User: What is the starting design, and how does it sit on its target?

Reply: The target is a helix-turn-helix domain-containing protein from Actinomycetes, possibly a single domain of it.

Target sequence: MLPVLIRDSHRPLEDPDLKVAVADAMADSNTTAGGQRAASALAAWVAQYTGPPQTMALTANRMEDVVASDRSILRVDQLARRLDLSIRSLQRLSERYIGLPPLAVIRRYRLQEAAQRLREDPSVTVAQVAAELDYADHAHLTADFRRVLGLSPSRYRQQTISDRQALSDR

Starting binder: SRRRELLRALARSEEILREAFRTRGLPGFEIARLGREFLEASASDGDSSEEAKEALERLRSALREARAQ

Co-folded model of the target and the binder:
């Protein structure tokens, strides 16, 4: 990625170079490839801003990896036990180094997995998902689903219609 | 429809950004969101540099704060 992101390994990429790289990527006739190139240019620019990760940041990354790989984790107490941390330590770690409370991290992963199931399997109901994810009821799941994914579960199944409405509102 | 396609591509790019930023020990959800907002501002109004500049400065500020701990 030398020509776009790093003109010289001793100097950070300047803002004008980033803007040019992003603009070039956005002009790509292949919008998927253009979006990926724009994201990669930005990621490399951010990398020049940061040094190696701190030990506690790596612990937070491990916390997130555990949530992503173990779908049985639904509650903060389960996650804290798995990591051998107190709940308070886990909350401080997650908020400081991930930017969300740990329950929000857990729910974000579980809801993304549930959204995929709802699209792929017509027999899966919203009520079944709420029960599986330890929600009190359908309404609580729907509120969180909207908060995380921007749409209700039923509208998420009809993603094409919802995508057009969201784009037209902008 | 190119605008809609580009916005969909940028929505997918947020996961790329989040993964890249979490390997750096940054608050990945927040930094990825700000990064996507910058990319969207850069795409939404091709000749409007002011909105993109403001979005980039918000991202720079968040990066400085994350580094300061």
């Amino acid at each position: 990625m030398l020509p776009v992101l790093i003109r010289d390994s001793h100097r950070p990429l300047e803002d004008p170079d980033l803007k040019v790289a992003v603009a070039d990527a956005m002009a790509d006739s292949n919008t998927t490839a253009g979006g990926q190139r724009a994201a990669s240019a930005l990621a490399a620019w951010v990398a020049q801003y940061t040094g190696p990760p701190q030990t506690m940041a790596l612990t937070a990354n491990r916390m997130e990896d555990v949530v992503a790989s173990d779908r049985s984790i639904l509650r903060v107490d389960q996650l804290a036990r798995r990591l051998d941390l107190s709940i308070r330590s886990l909350q401080r770690l997650s908020e400081r180094y991930i930017g969300l409370p740990p329950l929000a991290v857990i729910r974000r992963y579980r809801l993304q997995e549930a959204a995929q199931r709802l699209r792929e399997d017509p027999s899966v109901t919203v009520a079944q998902v709420a029960a599986e994810l330890d929600y009190a009821d359908h309404a609580h799941l729907t509120a969180d689903f909207r908060r995380v994914l921007g749409l209700s579960p039923s509208r998420y199944r009809q993603q094409t219609i919802s995508d057009r409405q969201a784009l037209s509102d902008r | 429809s190119r605008r809609r396609e580009l916005l969909r591509a940028l929505a997918r790019s947020e996961e790329i950004l989040r993964e890249a930023f979490r390997t750096r020990g940054l608050p990945g959800f927040e930094i990825a969101r700000l990064g996507r907002e910058f990319l969207e501002a850069s795409a939404s109004d091709g000749d409007s540099s002011e909105e993109a500049k403001e979005a980039l400065e918000r991202l720079r500020s968040a990066l400085r704060e994350a580094r300061a701990q």

Every structure and outcome here is computed, and none is an experimental measurement.

The binder has 69 residues in three helices. Its Leu17, Phe21, Phe38, Leu39, Leu59 and Leu63 cover a largely hydrophobic target surface that includes Val22, Leu42, Trp45 and Val46. Binder Pro27 and Phe29 lie against target Ile98, while binder Arg18, Arg22 and Arg60 form salt bridges with target Glu64, Asp65 and Asp15, respectively.

User: Where does Glu5Val/Arg22Met/Glu30His land relative to the starting design?

Reply: Below it, with no reliable pose predicted. In helix 1, Arg22 pairs with target Asp65 and Glu5 rests on target Thr31; Glu30 only grazes the target. Uncharged methionine cannot keep that salt bridge, a plausible cost, though the three edits are not tested separately.

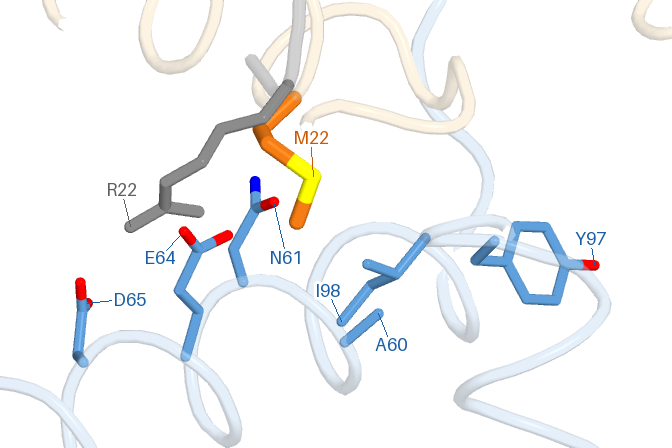
Arg22Met near target Asn61, Glu64 and Asp65, with the old side chain gray, the new one orange and target residues blue. The close-ups each come from a single predicted structure, whose polar contacts are dashed; some don't hold up in repeat predictions, and the text doesn't count them.

User: What does Ala20Phe/Phe21Ile/Ile31Ala do to binding?

Reply: Negative, as modelled. Phe20 reaches target Ala43, Val46 and Ala47, but Ile21 only brushes Val46, where the original ring packs firmly. Position 31 has no steady target contact either way. A ring at 20 may be a poor substitute for one at 21.

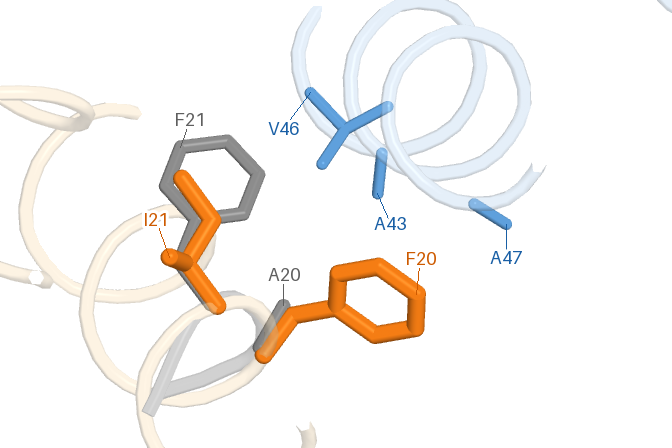
Ala20Phe/Phe21Ile beside target Ala43, Val46 and Ala47.

User: Evaluate the effect of Phe29Val/Phe38Tyr on affinity.

Reply: There is no discernible predicted effect, and the start remains the running best. In helix 2, Tyr38 keeps the packing on target Leu18 and Leu42. Val29 gives up most of the old ring's contact with target Ile98, Leu100 and Arg108, and the contacts don't explain why that is tolerated.

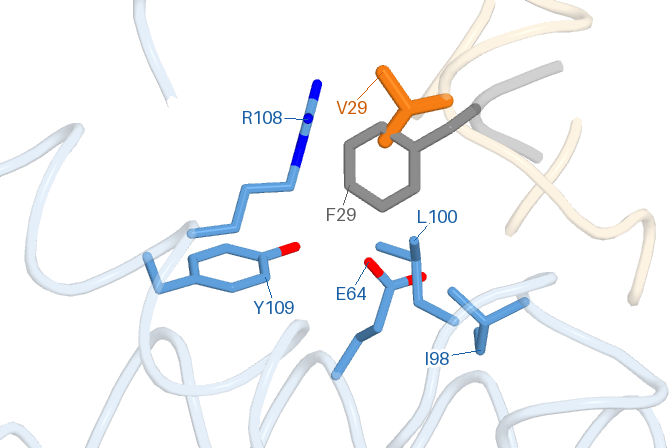
Phe29Val near target Ile98, Leu100 and Arg108.

User: Does Ile16Phe/Leu26Pro/Phe29Leu lose affinity?

Reply: Yes, a great deal in the prediction, and no dependable pose emerges. Ile16 normally fits against target Gln36 and Ala39, and loop residue Leu26 against target Thr50. A bulky ring may crowd the first site, or proline may distort the loop. Leu29 is a weaker suspect, since the design with valine there holds level.

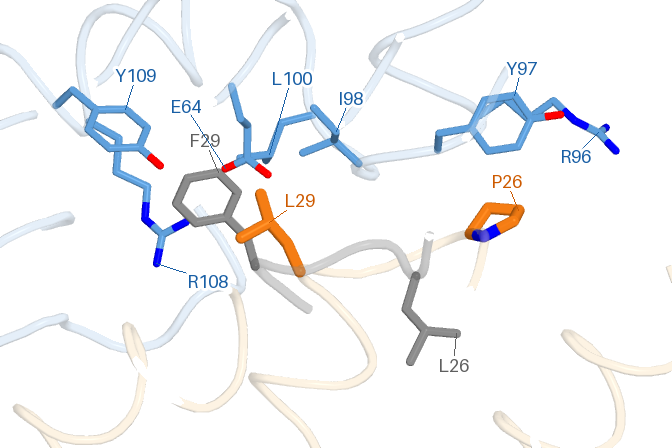
Leu26Pro/Phe29Leu near target Tyr97, Ile98 and Leu100.

User: Would dropping Ser13Ala/Gly28Met/Phe29Tyr mean missing a better binder?

Reply: Yes, keep it: it is predicted to bind better and becomes the running best. Met28 packs on target Ile98, which glycine only skims, and both Met28 and Tyr29 make backbone hydrogen bonds with that residue. Tyr29 retains the ring's packing and adds a hydrogen bond to target Glu64. Ala13, like serine, makes only light contact. Firmer anchoring around target Ile98 probably helps.

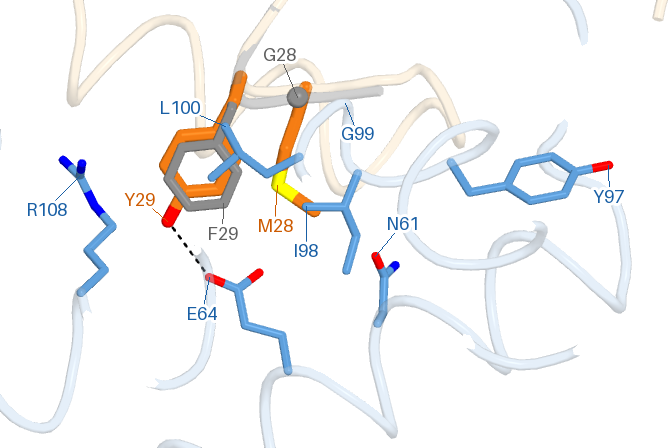
Gly28Met/Phe29Tyr beside target Glu64, Ile98, Leu100 and Arg108.

User: After Asp47Pro/Ala66Leu, does binding go down?

Reply: Yes, predicted binding goes down. In the loop before helix 3, Pro47 keeps contact with target Lys19 but trades Val20 for Ala23, while Leu66 just reaches target Arg96. Binder Phe38 loses target Lys19 and Val22, so the stiffer loop may shift nearby packing.

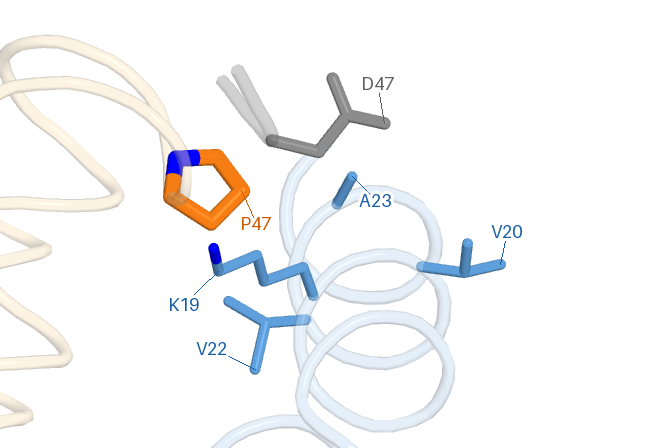
Asp47Pro beside target Lys19, Val20 and Ala23.

User: Where does Leu6Phe/Arg24Tyr/Ala66Val land relative to the running best?

Reply: Far below it in the prediction. Position 6 switches from target Thr31 to Met26, Tyr24 keeps the contact with target Ala47, and Val66 makes no steady contact. Binder Leu39 loses target Met26, and binder Arg22 loses a hydrogen bond to target Asn61. These shifts hardly explain so large a drop.

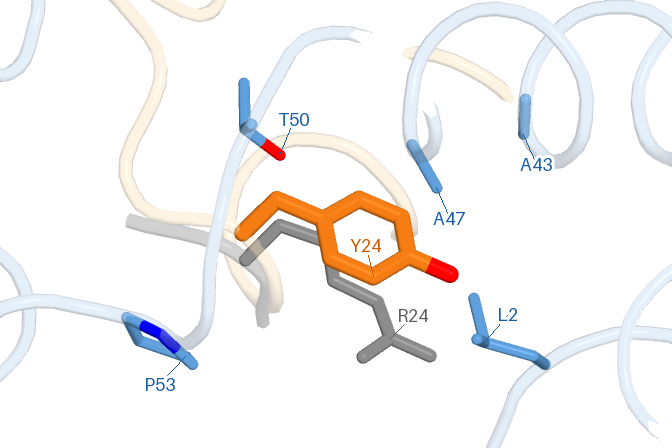
Arg24Tyr near target Ala47, Thr50 and Pro53.

User: What is the effect of Leu59Glu/Ala66Met?

Reply: Negative, strongly so in the model, which cannot place the binder with confidence. Leu59 in helix 3 packs on target Leu42, whereas Ala66 has no steady partner. Burying glutamate's charge against a hydrophobic surface is the likelier problem.

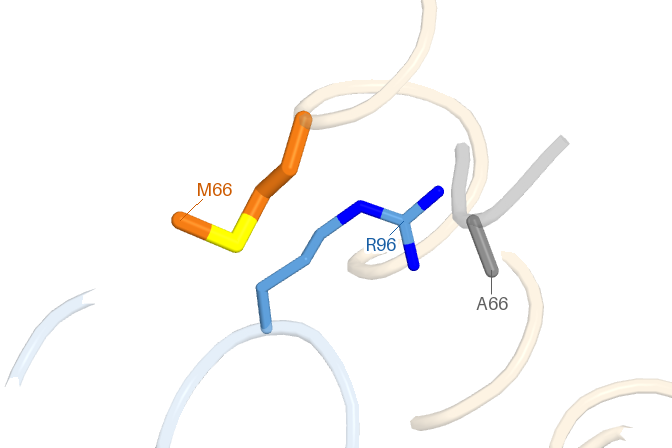
Ala66Met near target Arg96, with the variant laid onto the earlier design's pose.

User: How does Leu17Ser/Phe38Tyr/Arg60Glu affect affinity?

Reply: Predicted affinity decreases sharply, and the pose is unresolved. Serine removes the hydrophobic side chain that covers target Ala39, Leu42 and Ala43. Glu60 replaces the salt bridge partner of target Asp15 with a like charge. Either could be costly, while Tyr38 has already appeared in a design that holds level.

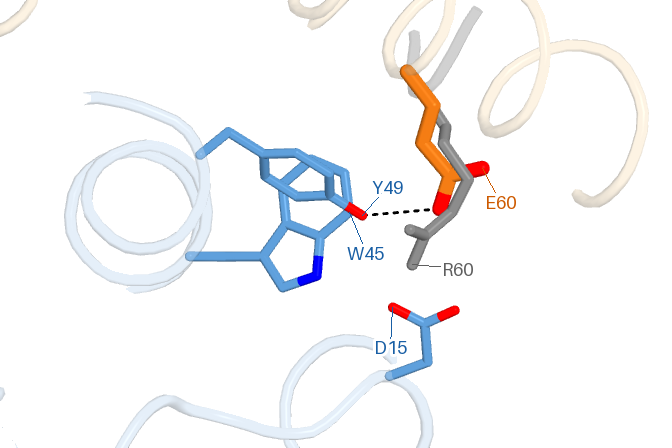
Arg60Glu near target Asp15, Trp45 and Tyr49.

User: Does Thr23Glu/Arg24Gln/Arg60Lys lose affinity?

Reply: No, it gains predicted affinity and becomes the running best. Lys60 keeps the salt bridge to target Asp15 and packs on target Tyr49 as well as Trp45, suiting a site with an acid beside aromatic rings. Gln24 still rests on target Ala47, and Glu23 remains peripheral. Binder Arg18 loses its bridge to target Glu64, so the contacts are mixed and no single edit earns the credit.

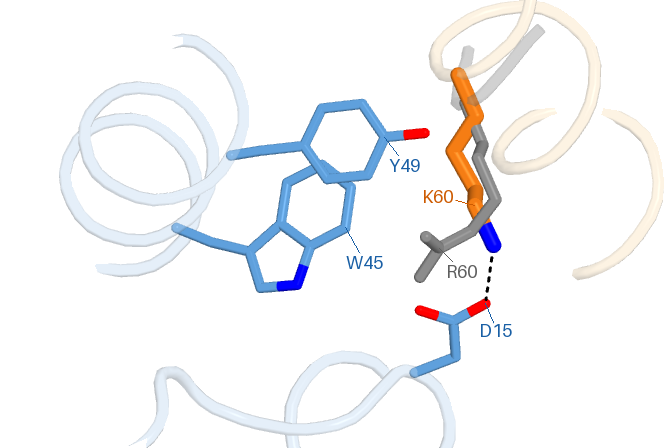
Arg60Lys beside target Asp15, Trp45 and Tyr49.

User: I'm tempted to drop Gln24Ala/Asp47Ser. Would I miss a better binder?

Reply: No, drop it; predicted binding declines. Ala24 touches target Thr50 instead of Ala47, and Ser47 loses the contact aspartate makes with target Val20. The shorter side chains may leave these edges less well covered.

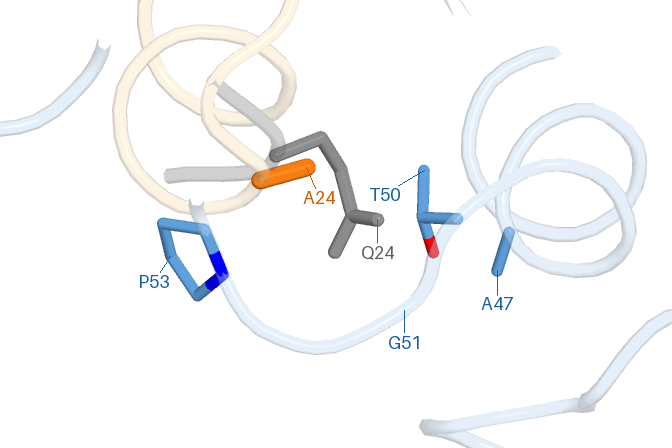
Gln24Ala near target Ala47 and Thr50.

User: Does binding go down after Arg18Gly/Leu39Gln/Leu56Ile?

Reply: Yes, steeply by prediction, without a trustworthy pose. Leu39 sits among target Val22, Met26, Ala38 and Leu42, an unfavorable setting for a polar amide. Glycine at 18 could loosen helix 1, and isoleucine's branching could disturb the fit of position 56 against target Leu18 and Trp45. Their shares are unknown.

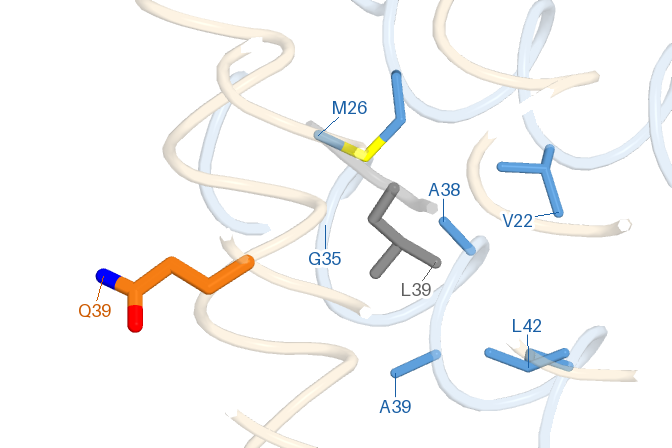
Leu39Gln among target Val22, Met26, Ala38 and Leu42, with the variant laid onto the earlier design's pose.

User: Where does Leu6Ile/Leu10Phe/Asp47Tyr land against the running best?

Reply: Far below, as computed. Ile6 loses its light target contact, Phe10 packs on target Met26 and Gly35, and Tyr47 moves from target Val20 to Lys19. Meanwhile binder Leu39 loses target Met26, and binder Phe38 loses target Lys19 and Val22. The new rings may be displacing more useful packing.

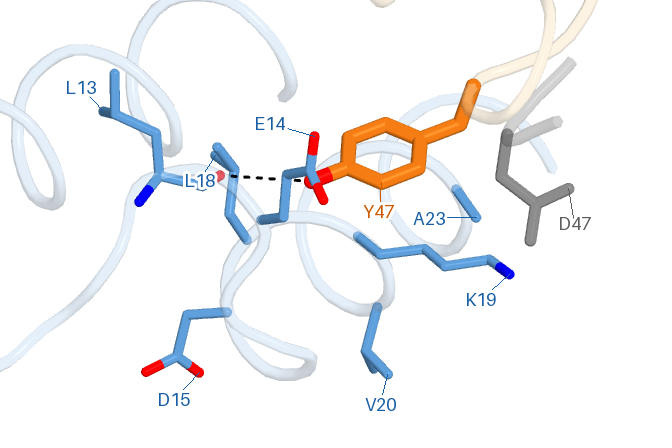
Asp47Tyr near target Lys19 and Val20.

User: What does Ala9Ser/Ala20Ile/Arg67Phe do?

Reply: Negative, by a large predicted margin. Ser9 gains a hydrogen bond to the backbone of target Thr31, and Ile20 packs on target Ala43. Phe67 lies on target Tyr49 and Thr50 but cannot make arginine's hydrogen bonds to the backbone of target Thr50, Gly51 and Pro52. That loss may outweigh the gains.

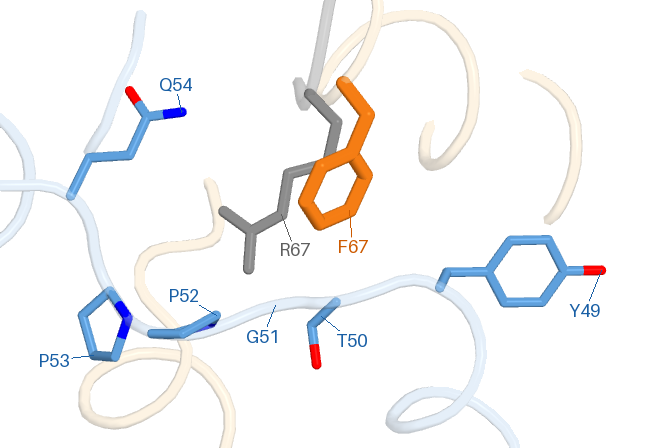
Arg67Phe beside target Tyr49, Thr50, Gly51 and Pro52.

User: Evaluate the effect of Leu10Trp/Leu56Phe on affinity.

Reply: Modelled affinity decreases. Phe56 touches the same target residues as leucine: Asp15, Leu18, Lys19 and Trp45. Trp10 packs on target Met26, while binder Leu39 loses that contact, as it does in the Phe10 design. This suggests that bulk at 10 competes with helix 2.

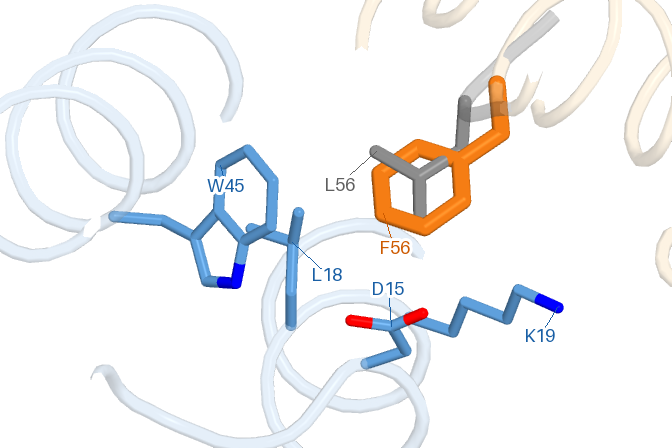
Leu56Phe beside target Asp15, Leu18, Lys19 and Trp45.

User: Does Arg22Ile/Gly25Phe/Ala66Val lose affinity?

Reply: Yes, the predicted loss is large and the pose uncertain. In the running best, Arg22 bridges target Glu64 and Asp65 and hydrogen bonds with Asn61; isoleucine has no charge to offer. Phe25 may also crowd the loop near target Tyr97, and Val66 might disturb the backbone hydrogen bond from position 66 to target Arg96.

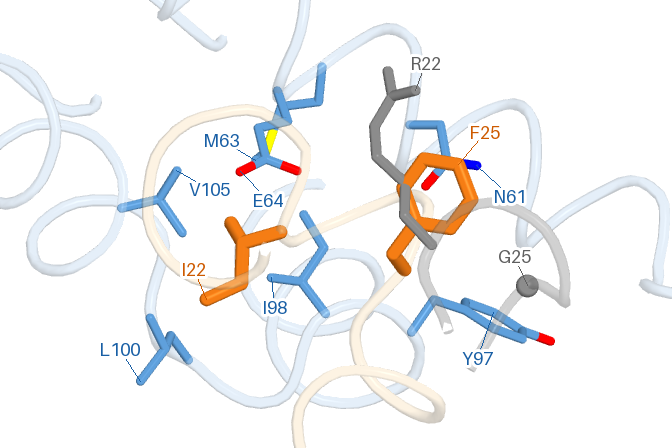
Arg22Ile/Gly25Phe near target Asn61, Glu64 and Tyr97, with the variant laid onto the earlier design's pose.

User: If I drop Glu30Asp/Phe38Ile/Arg67Lys, do I miss a better binder?

Reply: No, predicted binding declines greatly. Ile38 keeps target Leu42 but loses Leu18, Lys19 and Val22. Lys67 stays on target Thr50 without arginine's hydrogen bonds to the target backbone, and Asp30 remains marginal. The reach of the ring and the multiple donors of arginine both seem hard to replace.

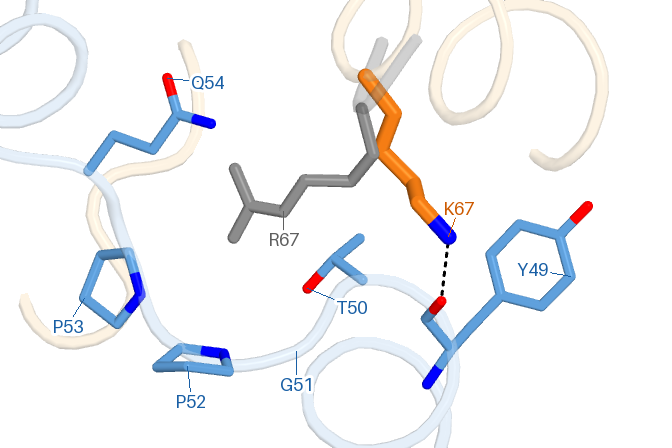
Arg67Lys beside target Thr50, Gly51 and Pro52.

User: After Leu10Met/Phe21Lys/Gln24Tyr, does binding go down?

Reply: Yes, far down in the model, with no convincing pose. Lysine puts a charge where Phe21 packs on target Val46, which is probably costly. Tyr24, at the target Ala47 contact, also appears in an earlier design that falls far behind. Met10 replaces a leucine that only skims target Met26.

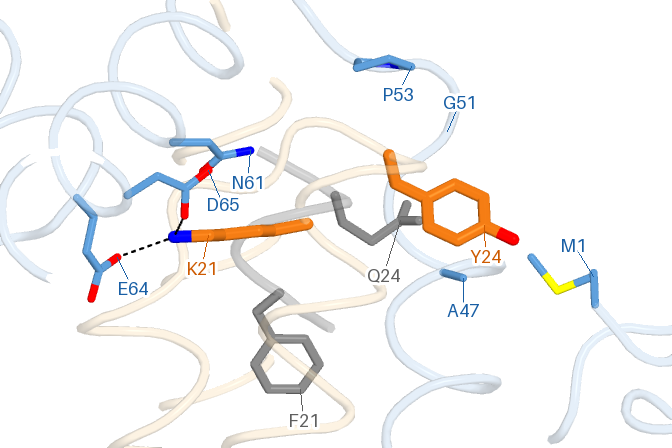
Phe21Lys/Gln24Tyr near target Ala47, Gly51 and Pro53, with the variant laid onto the earlier design's pose.

User: Where does Pro27Gly/Leu59Phe land relative to the running best?

Reply: Above it in the prediction, so both edits are kept. Phe59 extends leucine's contact with target Leu42 to Trp45 and Val46, plausibly filling that hydrophobic surface better. Gly27 gives up firm packing on target Ile98, but binder Met28 gains target Tyr97 and binder Arg18 regains its bridge to target Glu64. Either edit could contribute.

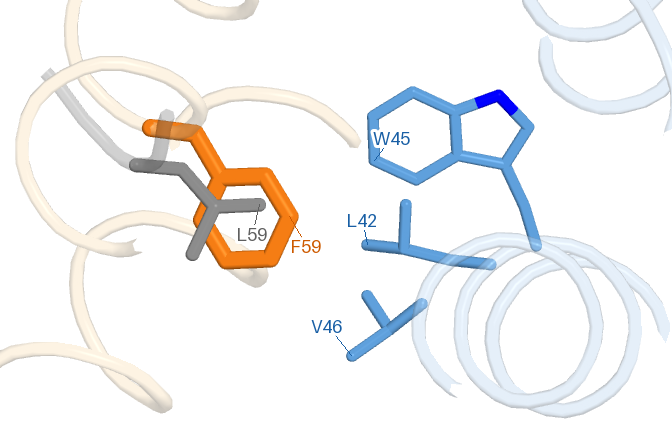
Leu59Phe beside target Leu42, Trp45 and Val46.

User: Which design is best overall?

Reply: That last one, which is predicted to bind far better than the start and has a confidently modelled interface. It carries Ser13Ala/Thr23Glu/Arg24Gln/Pro27Gly/Gly28Met/Phe29Tyr/Leu59Phe/Arg60Lys.

Final binder: SRRRELLRALARAEEILREAFREQGLGMYEIARLGREFLEASASDGDSSEEAKEALERFKSALREARAQ

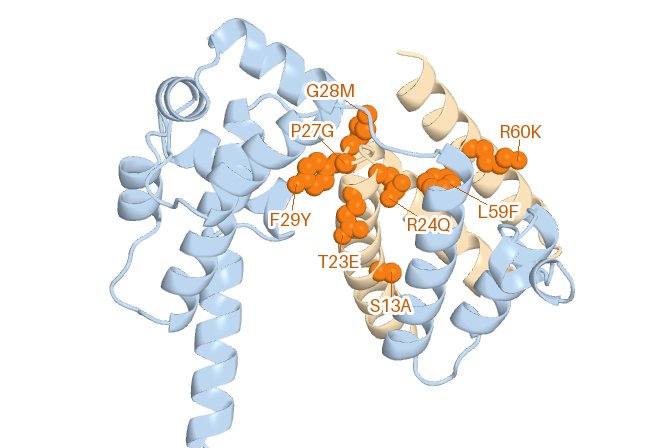
The whole final complex, with the target pale blue, the binder pale orange and side chains that differ from the start as orange spheres.

User: What does this target want from a binder?

Reply: The predictions favor hydrophobic cover over the target surface around Val22, Leu42, Trp45 and Val46, supplied by leucines at binder positions 17, 39, 56 and 63 and aromatic rings at 21, 38 and 59. They also favor Met28 and Tyr29 against target Ile98.

Around that core, they favor binder Arg22 facing target Glu64 and Asp65, a positive side chain at 60 facing target Asp15, and binder Arg67 donating hydrogen bonds to the target backbone from Thr50 to Pro52.

They disfavor polar or charged replacements at binder positions 17, 21, 39 and 59, an acid at 60, and added bulk at 10, 20 or 66, where new contacts do not translate into better predicted binding. Because every design combines edits, these preferences for individual positions remain inferences.